A single methionine, on a strand of the target, meets three side chains of the starting binder at once. Around it lies a greasy patch built from strand and helix residues, and around that lies a rim of charged side chains and exposed loop backbone. The target is a DUF559 domain-containing protein from Microbacteriaceae, and the stretch shown may be one domain of it. The binder is a 70-residue minibinder that uses two helices. Every structure and every binding effect described here is computed; none is measured.

Target sequence: MRFELVCAGLPEPELNVDVFDAAGRFLGCVDMLYREERVVIEYLGMLHGASWARDVERLAALRAAGWTVIEVTAPLLSDTVELVRRVRVALGR

Starting binder sequence: HSSEEEIRELKERIEDLELLYIIGILKIQALSREKGLSREEVKEIYKKARKFYKRIRKFLIKQIEELENQ

This is the structural model for those sequences.
Amino acid sequence: MRFELVCAGLPEPELNVDVFDAAGRFLGCVDMLYREERVVIEYLGMLHGASWARDVERLAALRAAGWTVIEVTAPLLSDTVELVRRVRVALGR
Amino acid sequence: HSSEEEIRELKERIEDLELLYIIGILKIQALSREKGLSREEVKEIYKKARKFYKRIRKFLIKQIEELENQ
Repeated sequence: MRFELVCAGLPEPELNVDVFDAAGRFLGCVDMLYREERVVIEYLGMLHGASWARDVERLAALRAAGWTVIEVTAPLLSDTVELVRRVRVALGR
Repeated sequence: HSSEEEIRELKERIEDLELLYIIGILKIQALSREKGLSREEVKEIYKKARKFYKRIRKFLIKQIEELENQ
């Protein structure tokens, strides 16, 4: 692709990406990833139920592998100002 | 000056577009979980959303480049 980094805006995220640690262990599939900035953005939806413990462990493993993780709950997704603020801080923008 | 302000406004529009894209992707993920879409179905929706976003972004960058070449 000849699309250049000519824009001074936010970088383009990778979407729906499998992430691995340094040893090659699979950490999970994340919704959005900024690879150079090492930022993951995850929509969590429901923070309880059958998948909750698995989500907690997965996010902890991502952080242990050096990722900055933004956890997006339904309330945060509805609070555009705060969501934007967190994204900008995480990306250094 | 007018050119400098136009470039600044276009850069602000690109930032707005990038933020709307992030929010849109997260809303697609939320809806996809609600509807039980497969990973493959979600990937196709993301592909279409990305293509639309890239087209608009490319247009805005081109406008900036034209102003900078004046």

The methionine is the target's M32, touched by the binder's I22, I25 and L26 from helix 1. L26 also reaches the target's I41 and L77. Further along the same helix, L19 packs against L10 and V84, I23 against T80, and K27 against L77. Charge pairs frame the patch: the binder's E15 with the target's R88, R39 with D18, and both R50 and K54 with E12. Each round below changes one or two binder residues of the incumbent, the best design so far by prediction.

In round 1, engagement of the target by the K27->S variant is predicted to wane, so the starting design remains the incumbent. K27 sits on helix 1 and lies against the target's L77. The model finds no reliable placement for S27. Serine is probably too short to cover the leucine as the long carbon chain of lysine does.

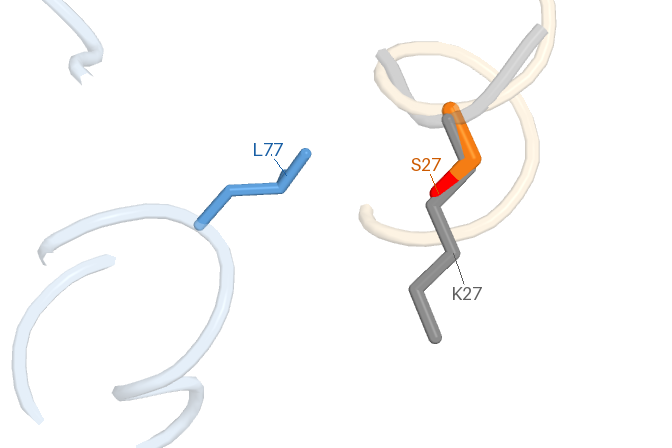
Close-up of K27->S beside the target's L77, with the old side chain in gray, the new one in orange and the target's residues in blue. Here and below, any dashes link polar atoms that lie close in one sampled model; a bond that most other predictions lack is treated as absent in the text.

Round 2 pairs two mutations. Honestly, the I23->L, R39->Q mutant looks like a step backward in the predictions, and the incumbent stays. On helix 1, I23 packs against the target's T80; on helix 2, R39 forms a salt bridge with the target's D18. Neither replacement settles into a dependable pose. Glutamine carries no charge to pair with the aspartate, which may contribute, but the two mutations are not separated.

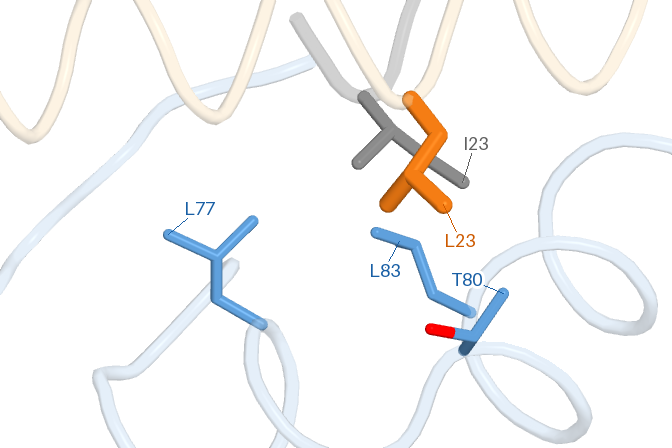
Close-up of I23->L, with the target's L77, T80 and L83.

In round 3 it is through R33->W and K54->E that the binder is modified, and its predicted affinity for the target falls. The incumbent is unchanged. R33, on helix 1, packs on the target's Y43 and hydrogen-bonds to its backbone, while K54, on helix 2, pairs with the target's E12. The new contacts cannot be read with confidence. K54->E sets a negative charge where the target is already negative, a likely source of repulsion, though the share owed to R33->W is unknown.

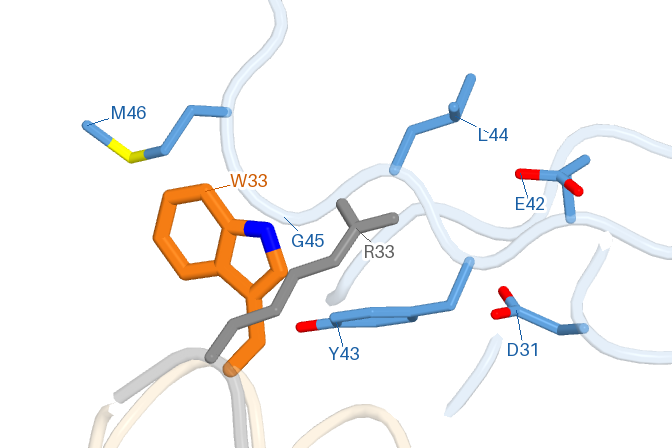
Close-up of R33->W, with the target's D31, E42, Y43, L44, G45 and M46.

So, the E18->L variant of round 4 versus the incumbent: they are predicted to bind about the same, and the incumbent is kept. E18, on helix 1, packs on the target's G9 and L10 and hydrogen-bonds to the backbone of L10. L18 gives up that bond and packs on L10, P11 and E12 instead. Greasy contact plausibly makes up for the lost polar one. The model also places the binder's R33 near the target's R58, two like charges.

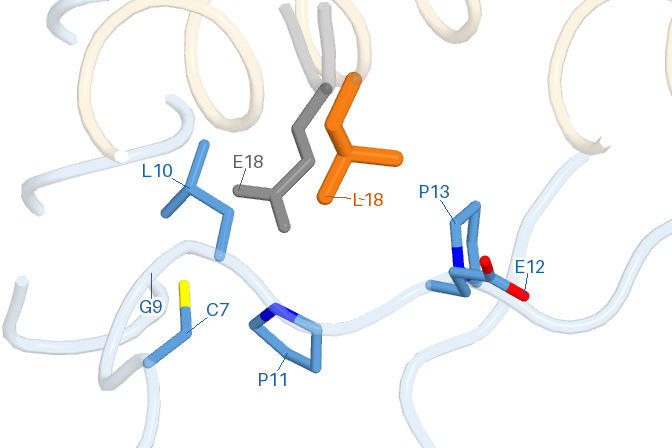
Close-up of E18->L, with the target's C7, G9, L10, P11, E12 and P13.

What E15->D and R39->Y do to binding in round 5 is, by prediction, weaken it, and the incumbent holds its place. E15, on helix 1, forms a salt bridge with the target's R88, and R39 again starts out paired with D18. Neither new side chain is placed clearly. Tyrosine, like the glutamine tried earlier, lacks the positive charge that D18 attracts, a possible part of the loss; the shorter acid at position 15 may matter too.

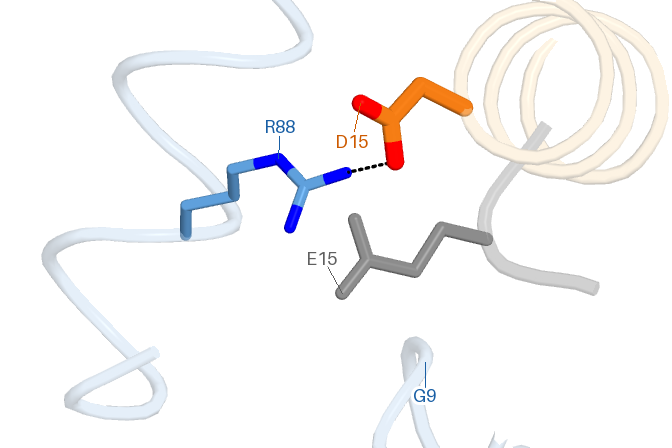
Close-up of E15->D, with the target's G9 and R88.

Round 6 joins E18->V to L26->W, and engagement of the target by this variant is predicted to wane. The incumbent is not replaced. L26 lies on helix 1 against the target's M32, I41 and L77, and E18 again starts from its contacts at G9 and L10. Neither new residue has a trustworthy pose. Tryptophan is much larger than leucine and may not fit among three greasy neighbors, but the valine could share the blame.

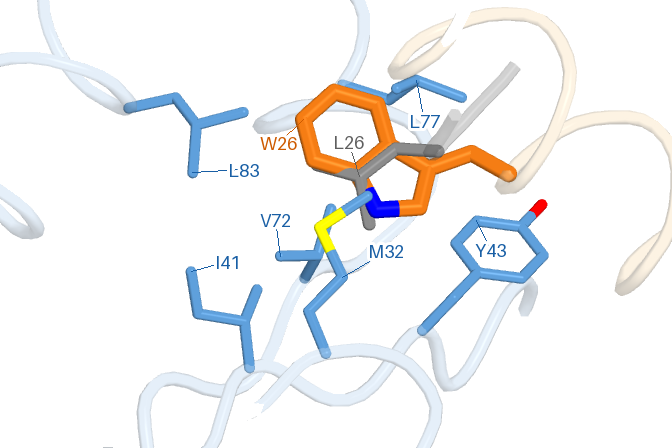
Close-up of L26->W, with the target's M32, I41, Y43, V72, L77 and L83.

Honestly, the L19->F mutant of round 7 looks like an improvement in the predictions, and it becomes the incumbent. L19, on helix 1, packs on the target's L10 and V84. F19 is modelled against V84, V87 and R88, and elsewhere the binder's K11 gains a contact with C7. The larger aromatic ring probably offers more surface to this side of the site than leucine does.

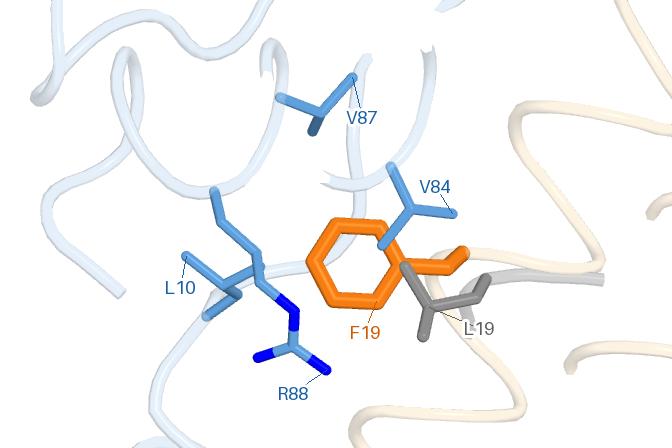
Close-up of L19->F, with the target's L10, V84, V87 and R88.

In round 8 it is through I22->F and E68->H that the binder is modified, and its predicted affinity for the target falls sharply. The incumbent, with F19, stands. I22 is the helix 1 residue that packs on the target's M32; E68, near the end of helix 2, has no steady contact to lose. The model is unsure where either new side chain goes. A bulkier ring may crowd the spot isoleucine fills, although the pair was tested together.

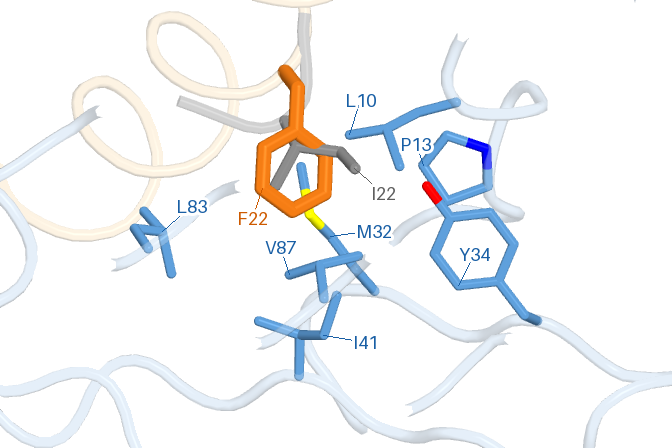
Close-up of I22->F, with the target's L10, P13, M32, Y34, I41, L83 and V87.

So, the F19->R, E68->Y variant of round 9 versus the incumbent: the variant is predicted to bind far more weakly, and it is not carried forward. F19 packs on the target's V84, V87 and R88, while E68 again touches nothing steadily. No firm pose emerges for either replacement. Arginine brings a positive charge to a place occupied by two valines and another arginine, which plausibly disfavors it, with the caveat that E68->Y came along.

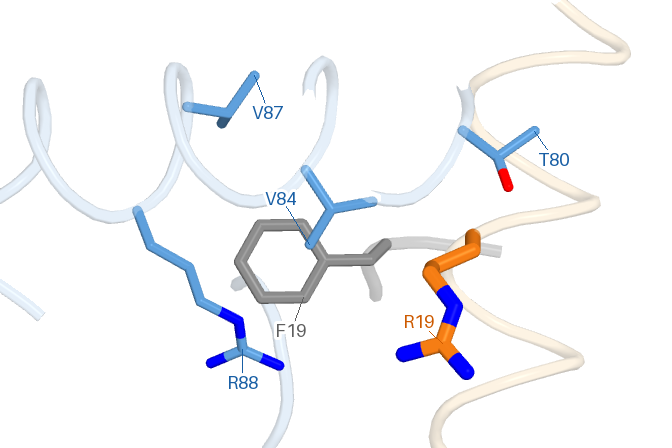
Close-up of F19->R, with the target's T80, V84, V87 and R88.

What E18->D does to binding in round 10 is strengthen it, according to the model, and this design becomes the incumbent. With F19 in place, E18 packs on the target's L10 but shows no hydrogen bond. D18 keeps the packing and adds a hydrogen bond to the backbone of L10. The shorter acid perhaps suits this close polar contact better.

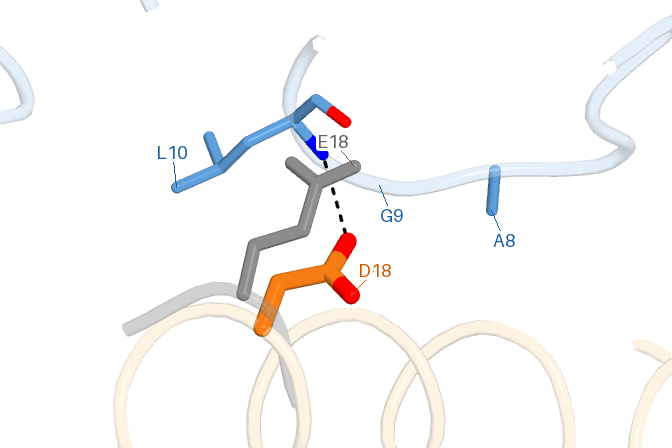
Close-up of E18->D, with the target's A8, G9 and L10.

Round 11 changes two neighbors on helix 1, and engagement of the target by the Q29->M, A30->K variant is predicted to intensify. It is the new incumbent. Q29 packs on the target's D31 and Y43; M29 keeps only D31. A30 packs on Y43; K30 holds that contact and reaches L77 as well. Elsewhere, the binder's I14 gains A8, and R33 gains a salt bridge with D31. Lysine's longer chain likely explains the added reach to L77, but the overall gain belongs to the pair.

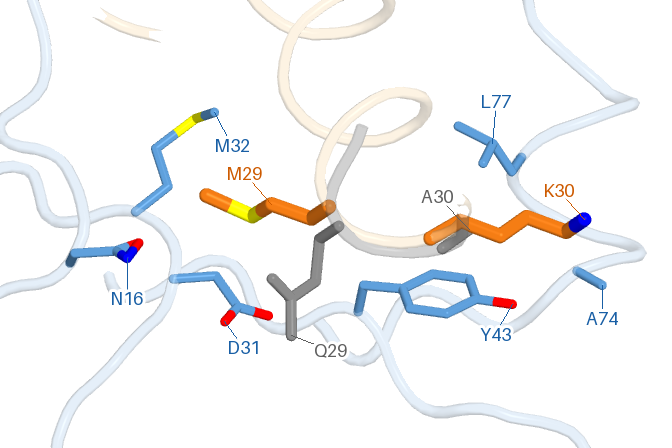
Close-up of Q29->M and A30->K, with the target's N16, D31, M32, Y43, A74 and L77.

Honestly, the R50->Y mutant of round 12 looks like a wash in the predictions, so the incumbent remains. R50, on helix 2, forms a salt bridge with the target's E12. Y50 replaces it with a hydrogen bond to E12 and packs on the same residue. Tyrosine's polar group and ring together may offset the missing charge.

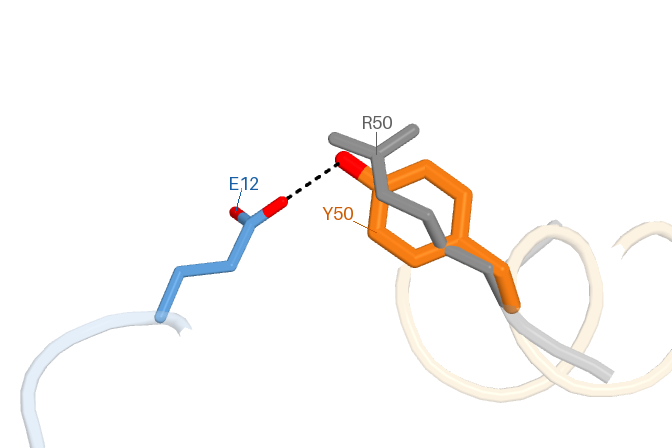
Close-up of R50->Y, with the target's E12.

In round 13 it is through I22->R that the binder is modified, and its predicted affinity for the target falls steeply. The incumbent is retained. The mutation stands alone here, so the loss traces to position 22, where isoleucine packs on the target's M32. R22 has no confident placement. A charged side chain is likely a poor substitute for a greasy one against methionine.

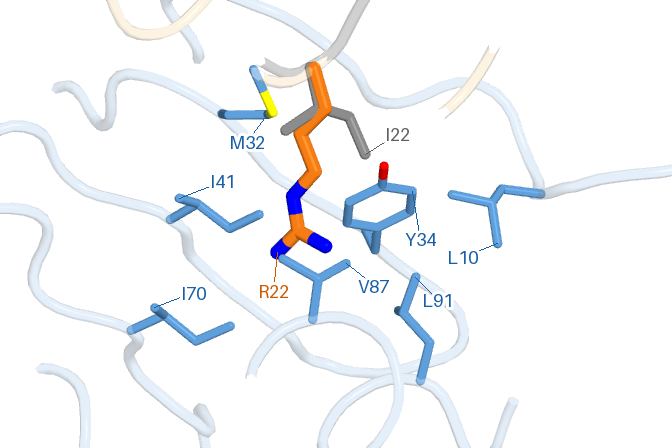
Close-up of I22->R, laid onto the pose of the earlier design, with the target's L10, M32, Y34, I41, I70, V87 and L91.

So, the E15->T, F19->W variant of round 14 versus the incumbent: they are predicted to bind about the same, and the incumbent is kept. E15 loses its salt bridge with the target's R88, and T15 has only a marginal contact with G9. W19 packs on the same four residues as F19: L10, V84, V87 and R88. Elsewhere, I23 no longer packs on T80. Tryptophan, also large and aromatic, seems able to stand in for phenylalanine, but the separate effects are hidden.

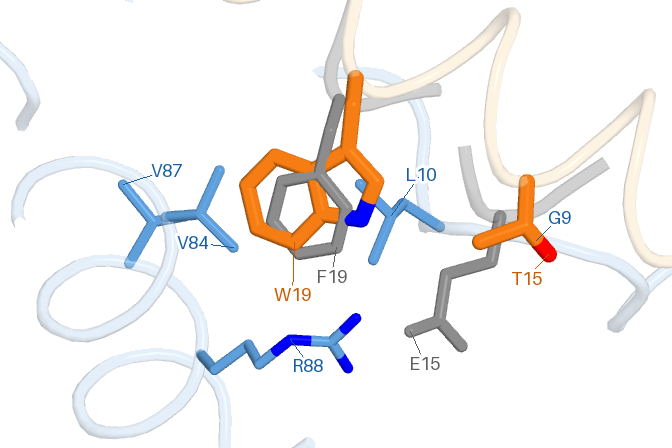
Close-up of E15->T and F19->W, with the target's G9, L10, V84, V87 and R88.

What Y46->Q and I61->E do to binding in round 15 is strengthen it, by prediction, and they enter the incumbent together. Y46, on helix 2, packs on the target's L15 and N16. Q46 keeps L15 and forms a hydrogen bond with N16, a natural partner for its polar amide. I61, also on helix 2, has a slight contact with A8 that E61 gives up, so the contacts show no benefit from that change. On helix 1, L26 gains packing on Y43.

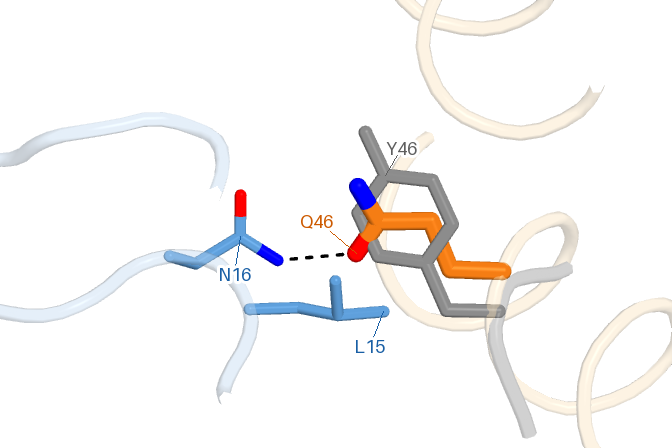
Close-up of Y46->Q, with the target's L15 and N16.

In round 16, engagement of the target by the I25->M variant persists about unchanged in the model, and the incumbent stays. I25, on helix 1, packs on the target's L15 and M32, and M25 packs on the same two. Both side chains are apolar and fairly similar in size, which probably explains the tie.

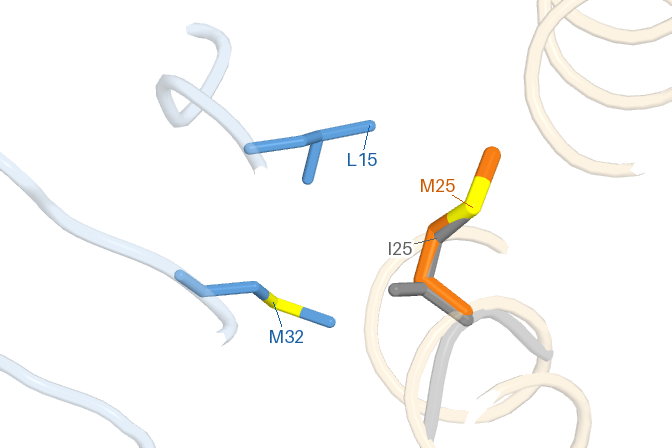
Close-up of I25->M, with the target's L15 and M32.

The best design overall is therefore the one from round 15, predicted to bind far better than the start. It carries E18->D, L19->F, Q29->M, A30->K, Y46->Q and I61->E.

Best binder sequence: HSSEEEIRELKERIEDLDFLYIIGILKIMKLSREKGLSREEVKEIQKKARKFYKRIRKFLEKQIEELENQ

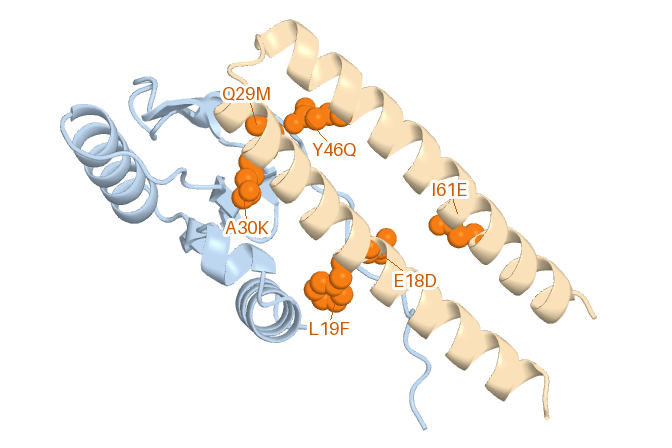
The whole complex, with the target in pale blue, the binder in pale orange and the side chains that differ from the start shown as orange spheres.

What this target wants from a binder, as far as the predictions go, is a greasy stripe along helix 1 with polar and charged contacts around it. At position 22 they favor isoleucine against the target's M32: arginine alone is far worse there, and phenylalanine is far worse in company with another change. Position 25 accepts isoleucine or methionine equally. Leucine at position 26 reaches M32, I41, Y43, V72 and L77, and the one attempt at tryptophan, made alongside E18->V, does worse.

Position 19 favors a large aromatic side chain against L10, V84, V87 and R88. Phenylalanine improves on leucine, tryptophan appears tolerated in a paired test, and arginine looks best avoided. Position 27 favors lysine over serine against L77, and lysine at position 30 reaches both Y43 and L77, though its benefit was only seen together with M29.

Around this stripe, the predictions favor matching the target's charges and exposed backbone. Aspartate at position 18 suits the backbone of L10. E15 can pair with R88, yet its loss is tolerated in the test with W19. On helix 2, R50 and K54 face the target's E12; tyrosine serves equally at 50, while a glutamate at 54 is a doubtful choice, having been tried only with R33->W. Glutamine at position 46 suits L15 and N16, with the reservation that it arrived with I61->E. Both replacements of R39 accompany weaker predicted binding, but always beside a second mutation, and its salt bridge with D18 is absent from the best design's modelled contacts, so its importance stays open. The main things to avoid are charge buried against M32, too much bulk where isoleucine or leucine already fits, and like charges set face to face.